Student: Which surface of this Streptomyces ferredoxin does the 76-residue minibinder cover?

The target sequence: MTWHIEVDQRACMGAGLCNGNLPDRFRLVGGKAEPTETGIEPDEDVLDAADYCPYRAIRITDMATGESLAAAD

The starting binder: SPAEEKRRAKRLMKEMQRKLLRLLEEARRTGRAEEAAEEYWRFGERQAEAEGGSEAMRRIARRYFIAFLQLLAKLQ

The predicted pose of the binder on its target:
């Protein structure tokens, strides 16, 4: 079972919280966050990172069901 | 307990997030970035203490403070 992670580059302001909290999952490139891997096994800490992003830039999709687990709005 | 610690961390992160957005907008509107940063620092210390004052809670609050400073720098 795999989750797909992406960071909305238009929404991300480079706060660095996701990288600071989960340095193995996110890196800063050009002042904005990128996932280190776009396909991962389910990881609740990544859901938490998406929830705590002040600009809600982290999107997570369950690839088995197509369900959005976290979305930018 | 580990579960209780995680719940405290989640509450702290939520409070820090809400305050960050409020103070960032106030700093943009007023130009008083140093005052906003001082207020955010003090808020983080109070919230970490409210959640038990552990090193883990203080570390979380300080990560938000660093993020706040980075965002303030981008208001230029």
């Amino acid at each position: 079972m795999t989750w797909h992670i992406e960071v909305d580059q238009r929404a991300c302001m480079g706060a660095g919280l996701c990288n600071g909290n989960l340095p193995d999952r996110f890196r800063l490139v050009g002042g904005k966050a990128e996932p280190t891997e776009t396909g991962i096994e389910p990881d609740e800490d990544v859901l938490d990172a998406a929830d705590y992003c002040p600009y809600r830039a982290i999107r997570i999709t369950d690839m088995a069901t197509g369900e959005s687990l976290a979305a930018a709005d | 307990s580990p579960a209780e610690e995680k719940r405290r961390a989640k509450r702290l992160m939520k409070e820090m997030q809400r305050k960050l957005l409020r103070l960032l907008e106030e700093a943009r509107r007023t130009g008083r970035a140093e005052e906003a940063a001082e207020e955010y620092w003090r808020f983080g210390e109070r919230q970490a203490e409210a959640e038990g004052g552990s090193e883990a809670m203080r570390r979380i609050a300080r990560r938000y403070f660093i993020a706040f400073l980075q965002l303030l720098a981008k208001l230029q």

Tutor: Binder helix 1 lies against the target's acidic helix, including its Tyr52, and reaches target Pro54. Helix 3 covers the patch around target Ala15, Leu17 and Tyr55. All structures and binding outcomes here are predictions from modelling, not measurements. Each trial builds on the best design so far, the reference.

Student: Which direction does binding move with A67S and L71H?

Tutor: Downward, in the prediction. Binder Ala67 and Leu71 originally cover target Ala15, Leu17 and Tyr55, and the variant has no reliable pose. Polar side chains may suit this greasy patch poorly, though neither replacement is isolated.

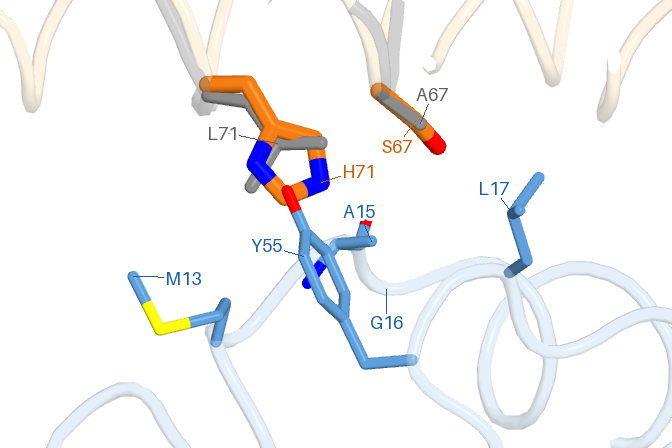
A67S and L71H on the earlier pose, with old side chains gray, new ones orange, and target Ala15, Leu17 and Tyr55 blue. Dashes in these pictures mark polar contacts in a single prediction; some don't hold up in repeat predictions, and the text doesn't count them.

Student: Is complex formation favoured or disfavoured by Q17V with Y64R?

Tutor: Predicted to be disfavoured. Binder Gln17 hydrogen-bonds to the target backbone from Asp51 to Cys53, which valine's side chain cannot do. Binder Tyr64 rests on target Leu17, perhaps a poor neighbour for arginine. The new pose is uncertain.

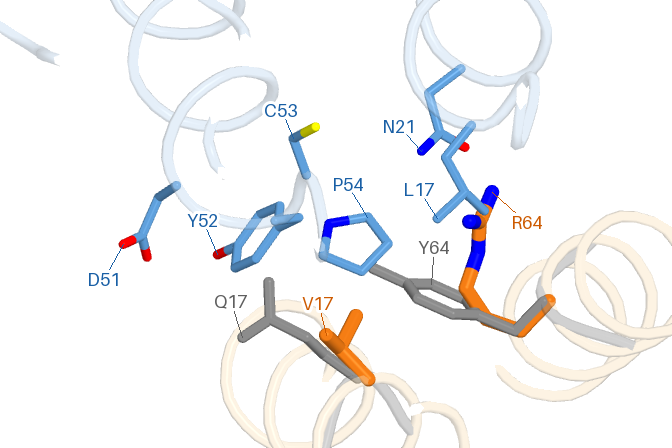
Q17V and Y64R on the earlier pose, near target Leu17 and Tyr52.

Student: Should M13V with R63T enhance or reduce affinity?

Tutor: It is expected to do neither, so the reference stays. Binder Val13 still touches target Tyr52, while binder Thr63 trades target Gly20 and Asn21 for Ala15 and Leu17. The pose shifts, and gains may offset losses.

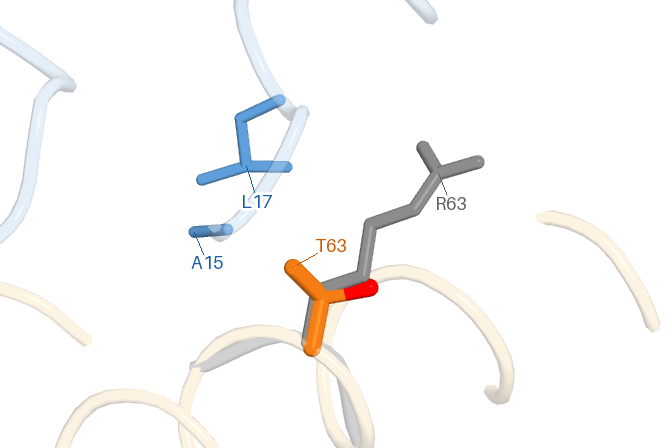
R63T near target Ala15 and Leu17, with the old binder on the new pose.

Student: What's the likely effect of L20M with L21V?

Tutor: Likely a loss in binding. Binder Leu21 rests against target Pro54, which binder Leu20 only grazes. Valine may be too short to reach, but no dependable pose confirms that.

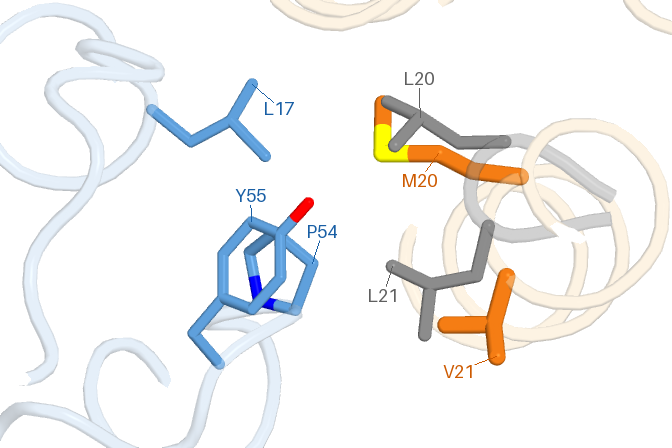
L20M and L21V near target Pro54 and Tyr55.

Student: Does the variant with Q17K and A56D lose affinity?

Tutor: No, it gains predicted affinity and becomes the reference. Binder Lys17 gives up glutamine's hydrogen bonds and lies against target Pro54, despite the like charge of target Arg56 nearby. Binder Tyr64 gains a hydrogen bond to the backbone of target Tyr52. Binder position 56 makes no lasting contact before or after, but this trial cannot divide the credit.

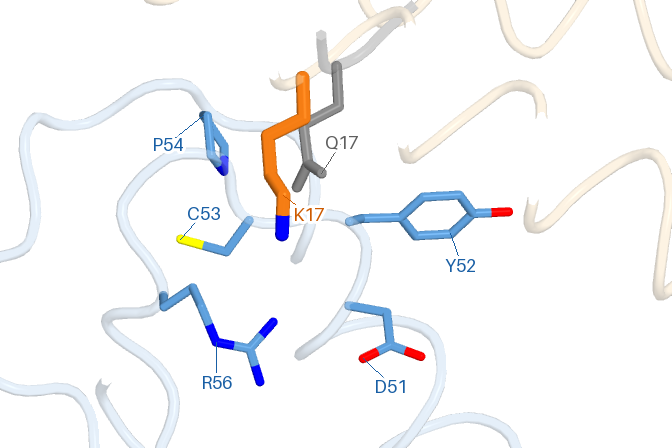
Q17K near target Tyr52, Pro54 and Arg56.

Student: Which way does binding move with A67L?

Tutor: Sharply downward, as modelled. Binder Ala67 fits against target Ala15 and Leu17, and leucine yields no convincing pose. There is probably too little room for it.

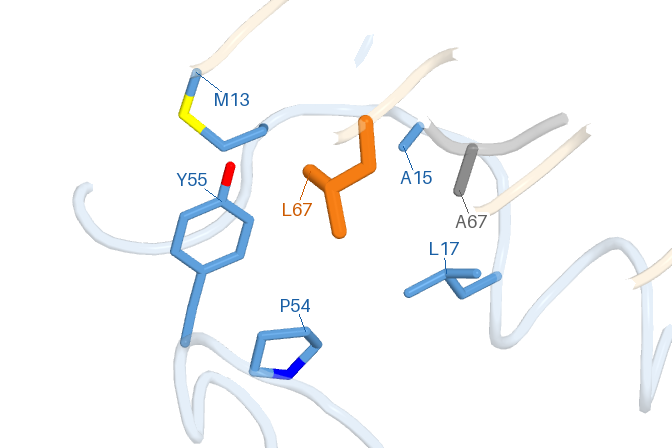
A67L near target Ala15 and Leu17.

Student: Do M13W and L71R favour or disfavour the complex?

Tutor: They are predicted to disfavour it. Binder Met13 touches target Tyr52, and binder Leu71 covers the target's Met13, Ala15 and Tyr55. Tryptophan's bulk or arginine's charge could disturb these largely nonpolar contacts, though the resulting arrangement is unclear.

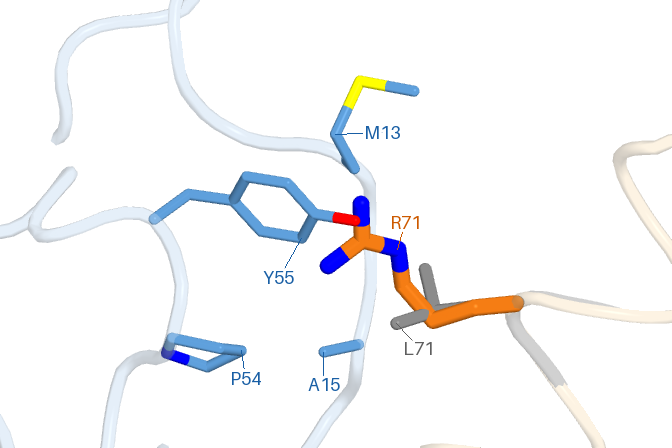
L71R on the earlier pose, near target Met13, Ala15 and Tyr55.

Student: Is R46E expected to be affinity-enhancing or affinity-reducing?

Tutor: Expected to be neither, and it is not kept. Both side chains sit on binder helix 2 without steady target contact, which may explain the tolerance. Binder Lys6 loses a salt bridge to target Asp48 at no evident cost.

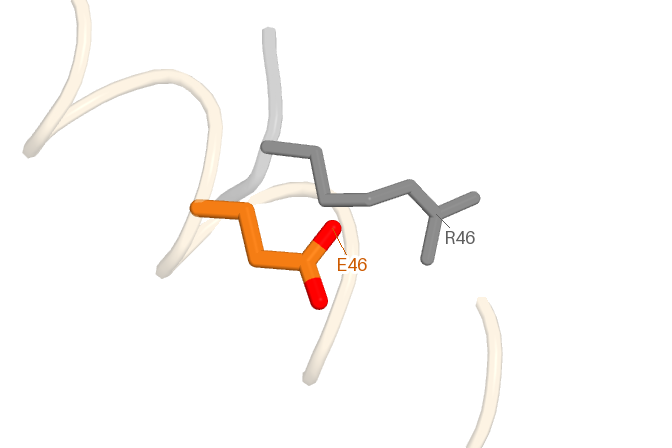
R46E, with no target residue close enough to draw.

Student: What is Q70F likely to do?

Tutor: Likely weaken binding. Binder Gln70 only brushes the target loop, whereas phenylalanine presses on its Gly14 and Ala15. Elsewhere, binder Tyr64 loses its hydrogen bond and binder Leu21 leaves target Tyr55, so the added contact may cost better ones.

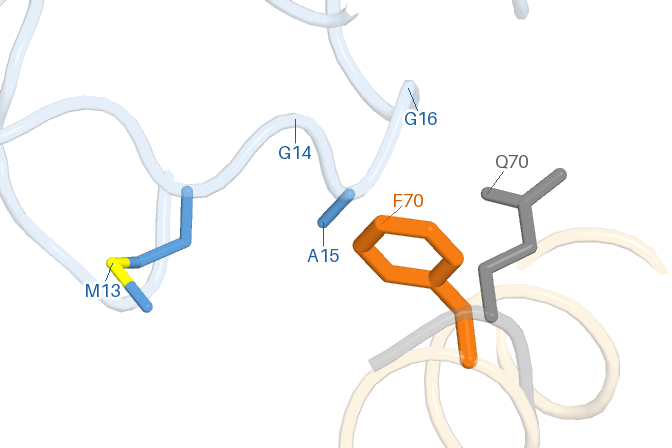
Q70F near target Gly14 and Ala15.

Student: Is affinity lost with R63Y and A67I?

Tutor: Yes, a large loss is predicted, with no trustworthy pose. The binder gives up Arg63, which hydrogen-bonds to target Asn21, and again carries bulk where its alanine meets target Ala15 and Leu17. Crowding would agree with A67L, although the tyrosine may contribute.

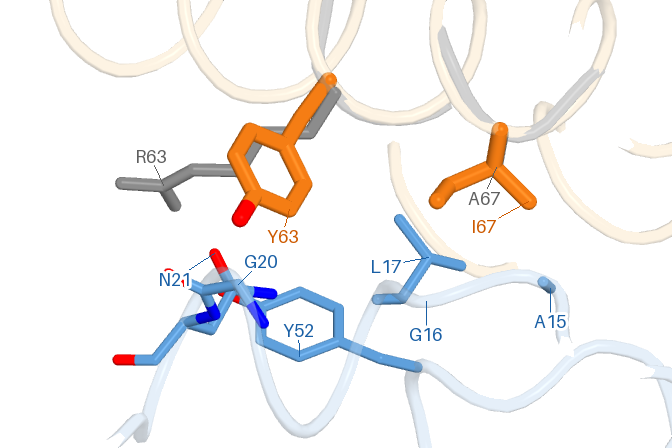
R63Y and A67I on the earlier pose, near target Ala15, Leu17 and Asn21.

Student: In which direction does K17Q move binding?

Tutor: Downward, by prediction. Binder Gln17 recovers its hydrogen bonds to the target backbone, but lysine's contact with target Pro54 goes, as does binder Tyr64's hydrogen bond. Because binder Asp56 remains, this supports lysine as a source of the earlier gain.

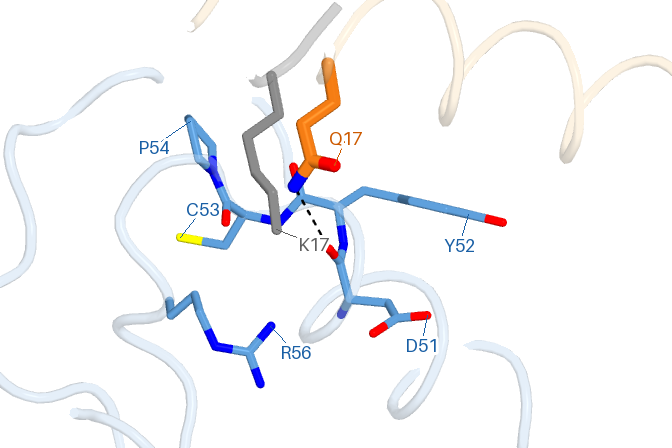
K17Q near target Asp51, Tyr52 and Cys53.

Student: Is association favoured or disfavoured by Y64Q?

Tutor: Strongly disfavoured, in the model. Binder Tyr64 lies against target Leu17 and Tyr52 and hydrogen-bonds to the latter's backbone. Glutamine gives no credible pose, probably because it lacks the ring and reach to span both residues.

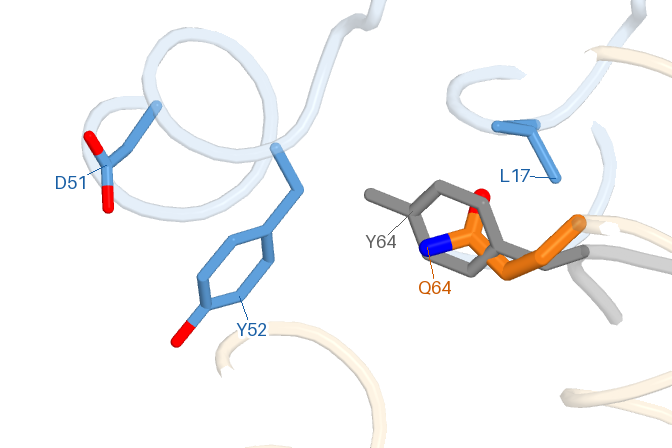
Y64Q near target Leu17, Asp51 and Tyr52.

Student: Should K17N enhance or reduce affinity?

Tutor: It is expected to reduce it. Asparagine touches target Tyr52 instead of Pro54, and binder Tyr64 again loses its hydrogen bond. Lysine's long chain may support a fit that neither amide does.

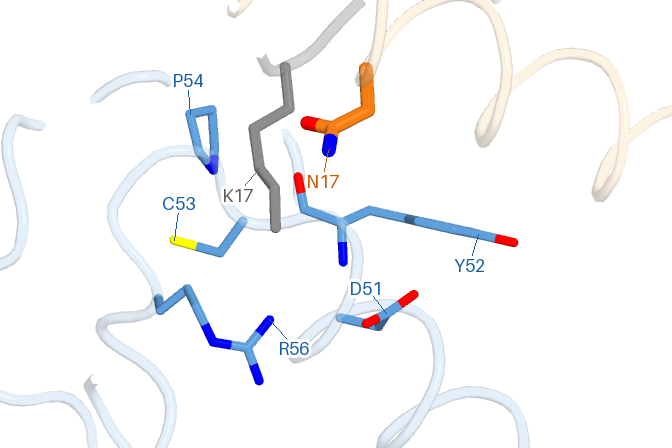
K17N near target Tyr52, Pro54 and Arg56.

Student: What's the likely effect of L21M?

Tutor: Likely a loss in predicted binding. Binder Leu21 touches both target Pro54 and Tyr55, while methionine keeps only Pro54, and binder Lys6 loses its salt bridge to target Asp48. Methionine seems to surrender contact without offering anything new.

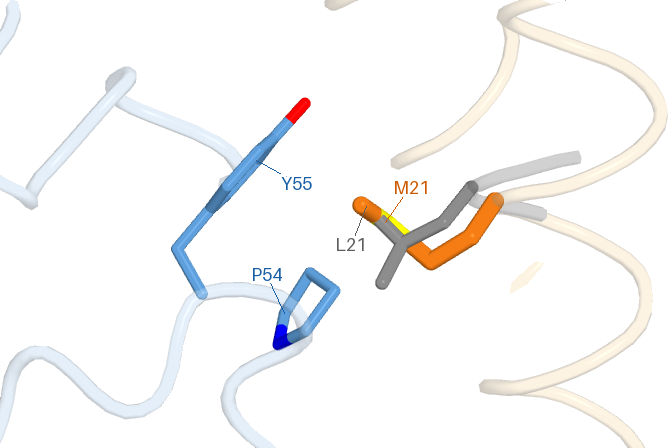
L21M near target Pro54 and Tyr55.

Student: Does the variant with K17E and Y64R lose affinity?

Tutor: Yes, the predicted loss is large. It replaces both the lysine against target Pro54 and the ring spanning target Leu17 and Tyr52. Glutamate might in principle attract target Arg56, but no reliable pose shows this. Judging by Y64Q, losing the tyrosine could be enough, though the two effects are not separated.

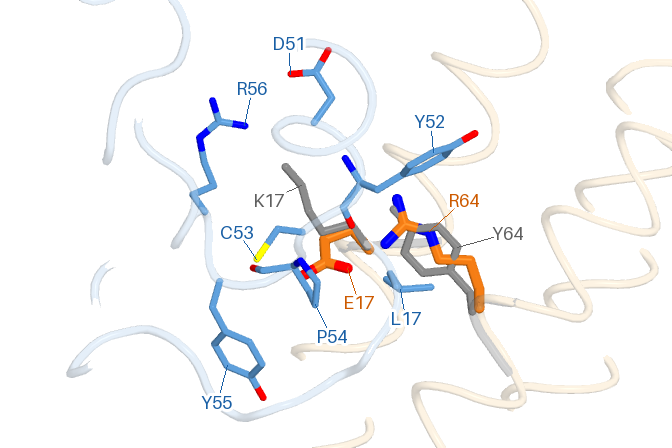
K17E and Y64R on the earlier pose, near target Leu17, Tyr52, Pro54 and Arg56.

Student: Where does binding move with Q70V?

Tutor: Nowhere; the prediction stays about flat, and the reference is unchanged. Glutamine skims the target loop from Gly14 to Gly16, and valine only grazes Gly14, so little seems at stake. Binder Lys74 loses a hydrogen bond to the backbone of target Gly31 without clear penalty.

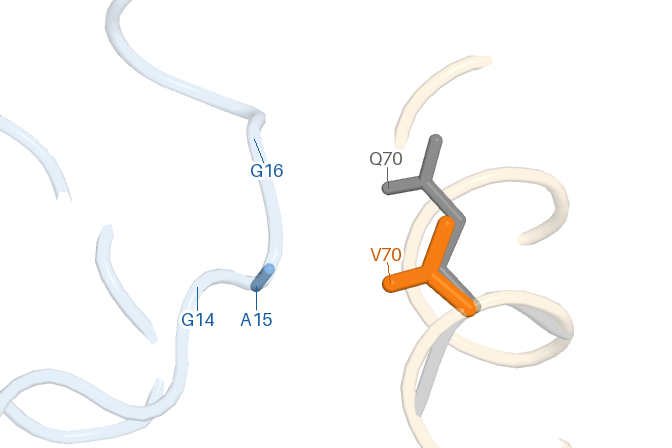
Q70V near target Gly14, Ala15 and Gly16.

Student: Is complex formation favoured or disfavoured by L21D?

Tutor: Strongly favoured in the prediction, and this becomes the reference. Binder Asp21 exchanges leucine's contacts with target Pro54 and Tyr55 for a salt bridge to target Arg56. The pose shifts: binder Lys14 and Lys17 settle against target Tyr52, and binder Met13 meets target Asn21 as binder Arg63 leaves it. The charge pairing probably drives the gain, and may also ease the repulsion between binder Lys17 and target Arg56.

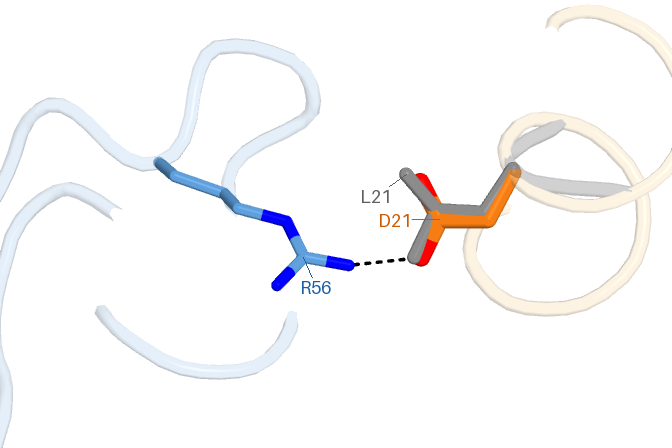
L21D near target Arg56, with the old binder on the new pose.

Student: Is D21T with R63Q expected to enhance or reduce affinity?

Tutor: Expected to reduce it greatly. Binder Thr21 cannot form the salt bridge and hardly reaches target Pro54 and Tyr55. Binder Gln63 hydrogen-bonds to target Asn21, in place of arginine's contacts with target Ala15 and Leu17. The pose moves again, and binder Lys14 and Lys17 leave target Tyr52. Losing the charge pair is a plausible cause, but neither replacement is tested alone.

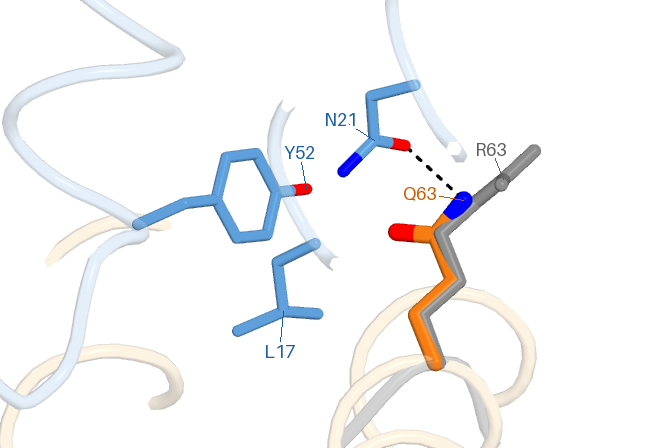
R63Q near target Leu17, Asn21 and Tyr52, with the old binder on the new pose.

Student: Which design is best overall?

Tutor: The one carrying Q17K, L21D and A56D. It is predicted to bind far better than the start, with a confidently modelled interface.

Its sequence: SPAEEKRRAKRLMKEMKRKLDRLLEEARRTGRAEEAAEEYWRFGERQAEAEGGSEDMRRIARRYFIAFLQLLAKLQ

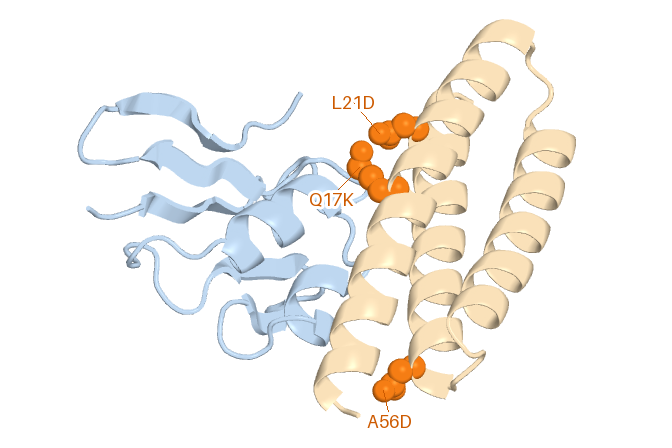
The whole final complex, with the target pale blue, the binder pale orange, and the side chains that differ from the start as orange spheres.

Student: So what does this target want from a binder?

Tutor: On binder helix 1, the predictions favour matched charges: Lys6 and Lys10 facing the acidic patch at target Asp45 and Asp48, and aspartate at position 21 facing target Arg56. Between them, position 17 does better with lysine, lying along target Tyr52 to Pro54, than with glutamine or asparagine.

On binder helix 3, they favour tyrosine at 64, which covers target Leu17 and Pro54 and hydrogen-bonds to the backbone of Tyr52. They also favour a small alanine at 67 and, on the weaker evidence of paired replacements, a nonpolar leucine at 71; both end up against target Pro54 and Tyr55.

The predictions argue against bulk at binder position 67, phenylalanine at 70, removing the tyrosine at 64 and, probably, giving up the negative charge at 21.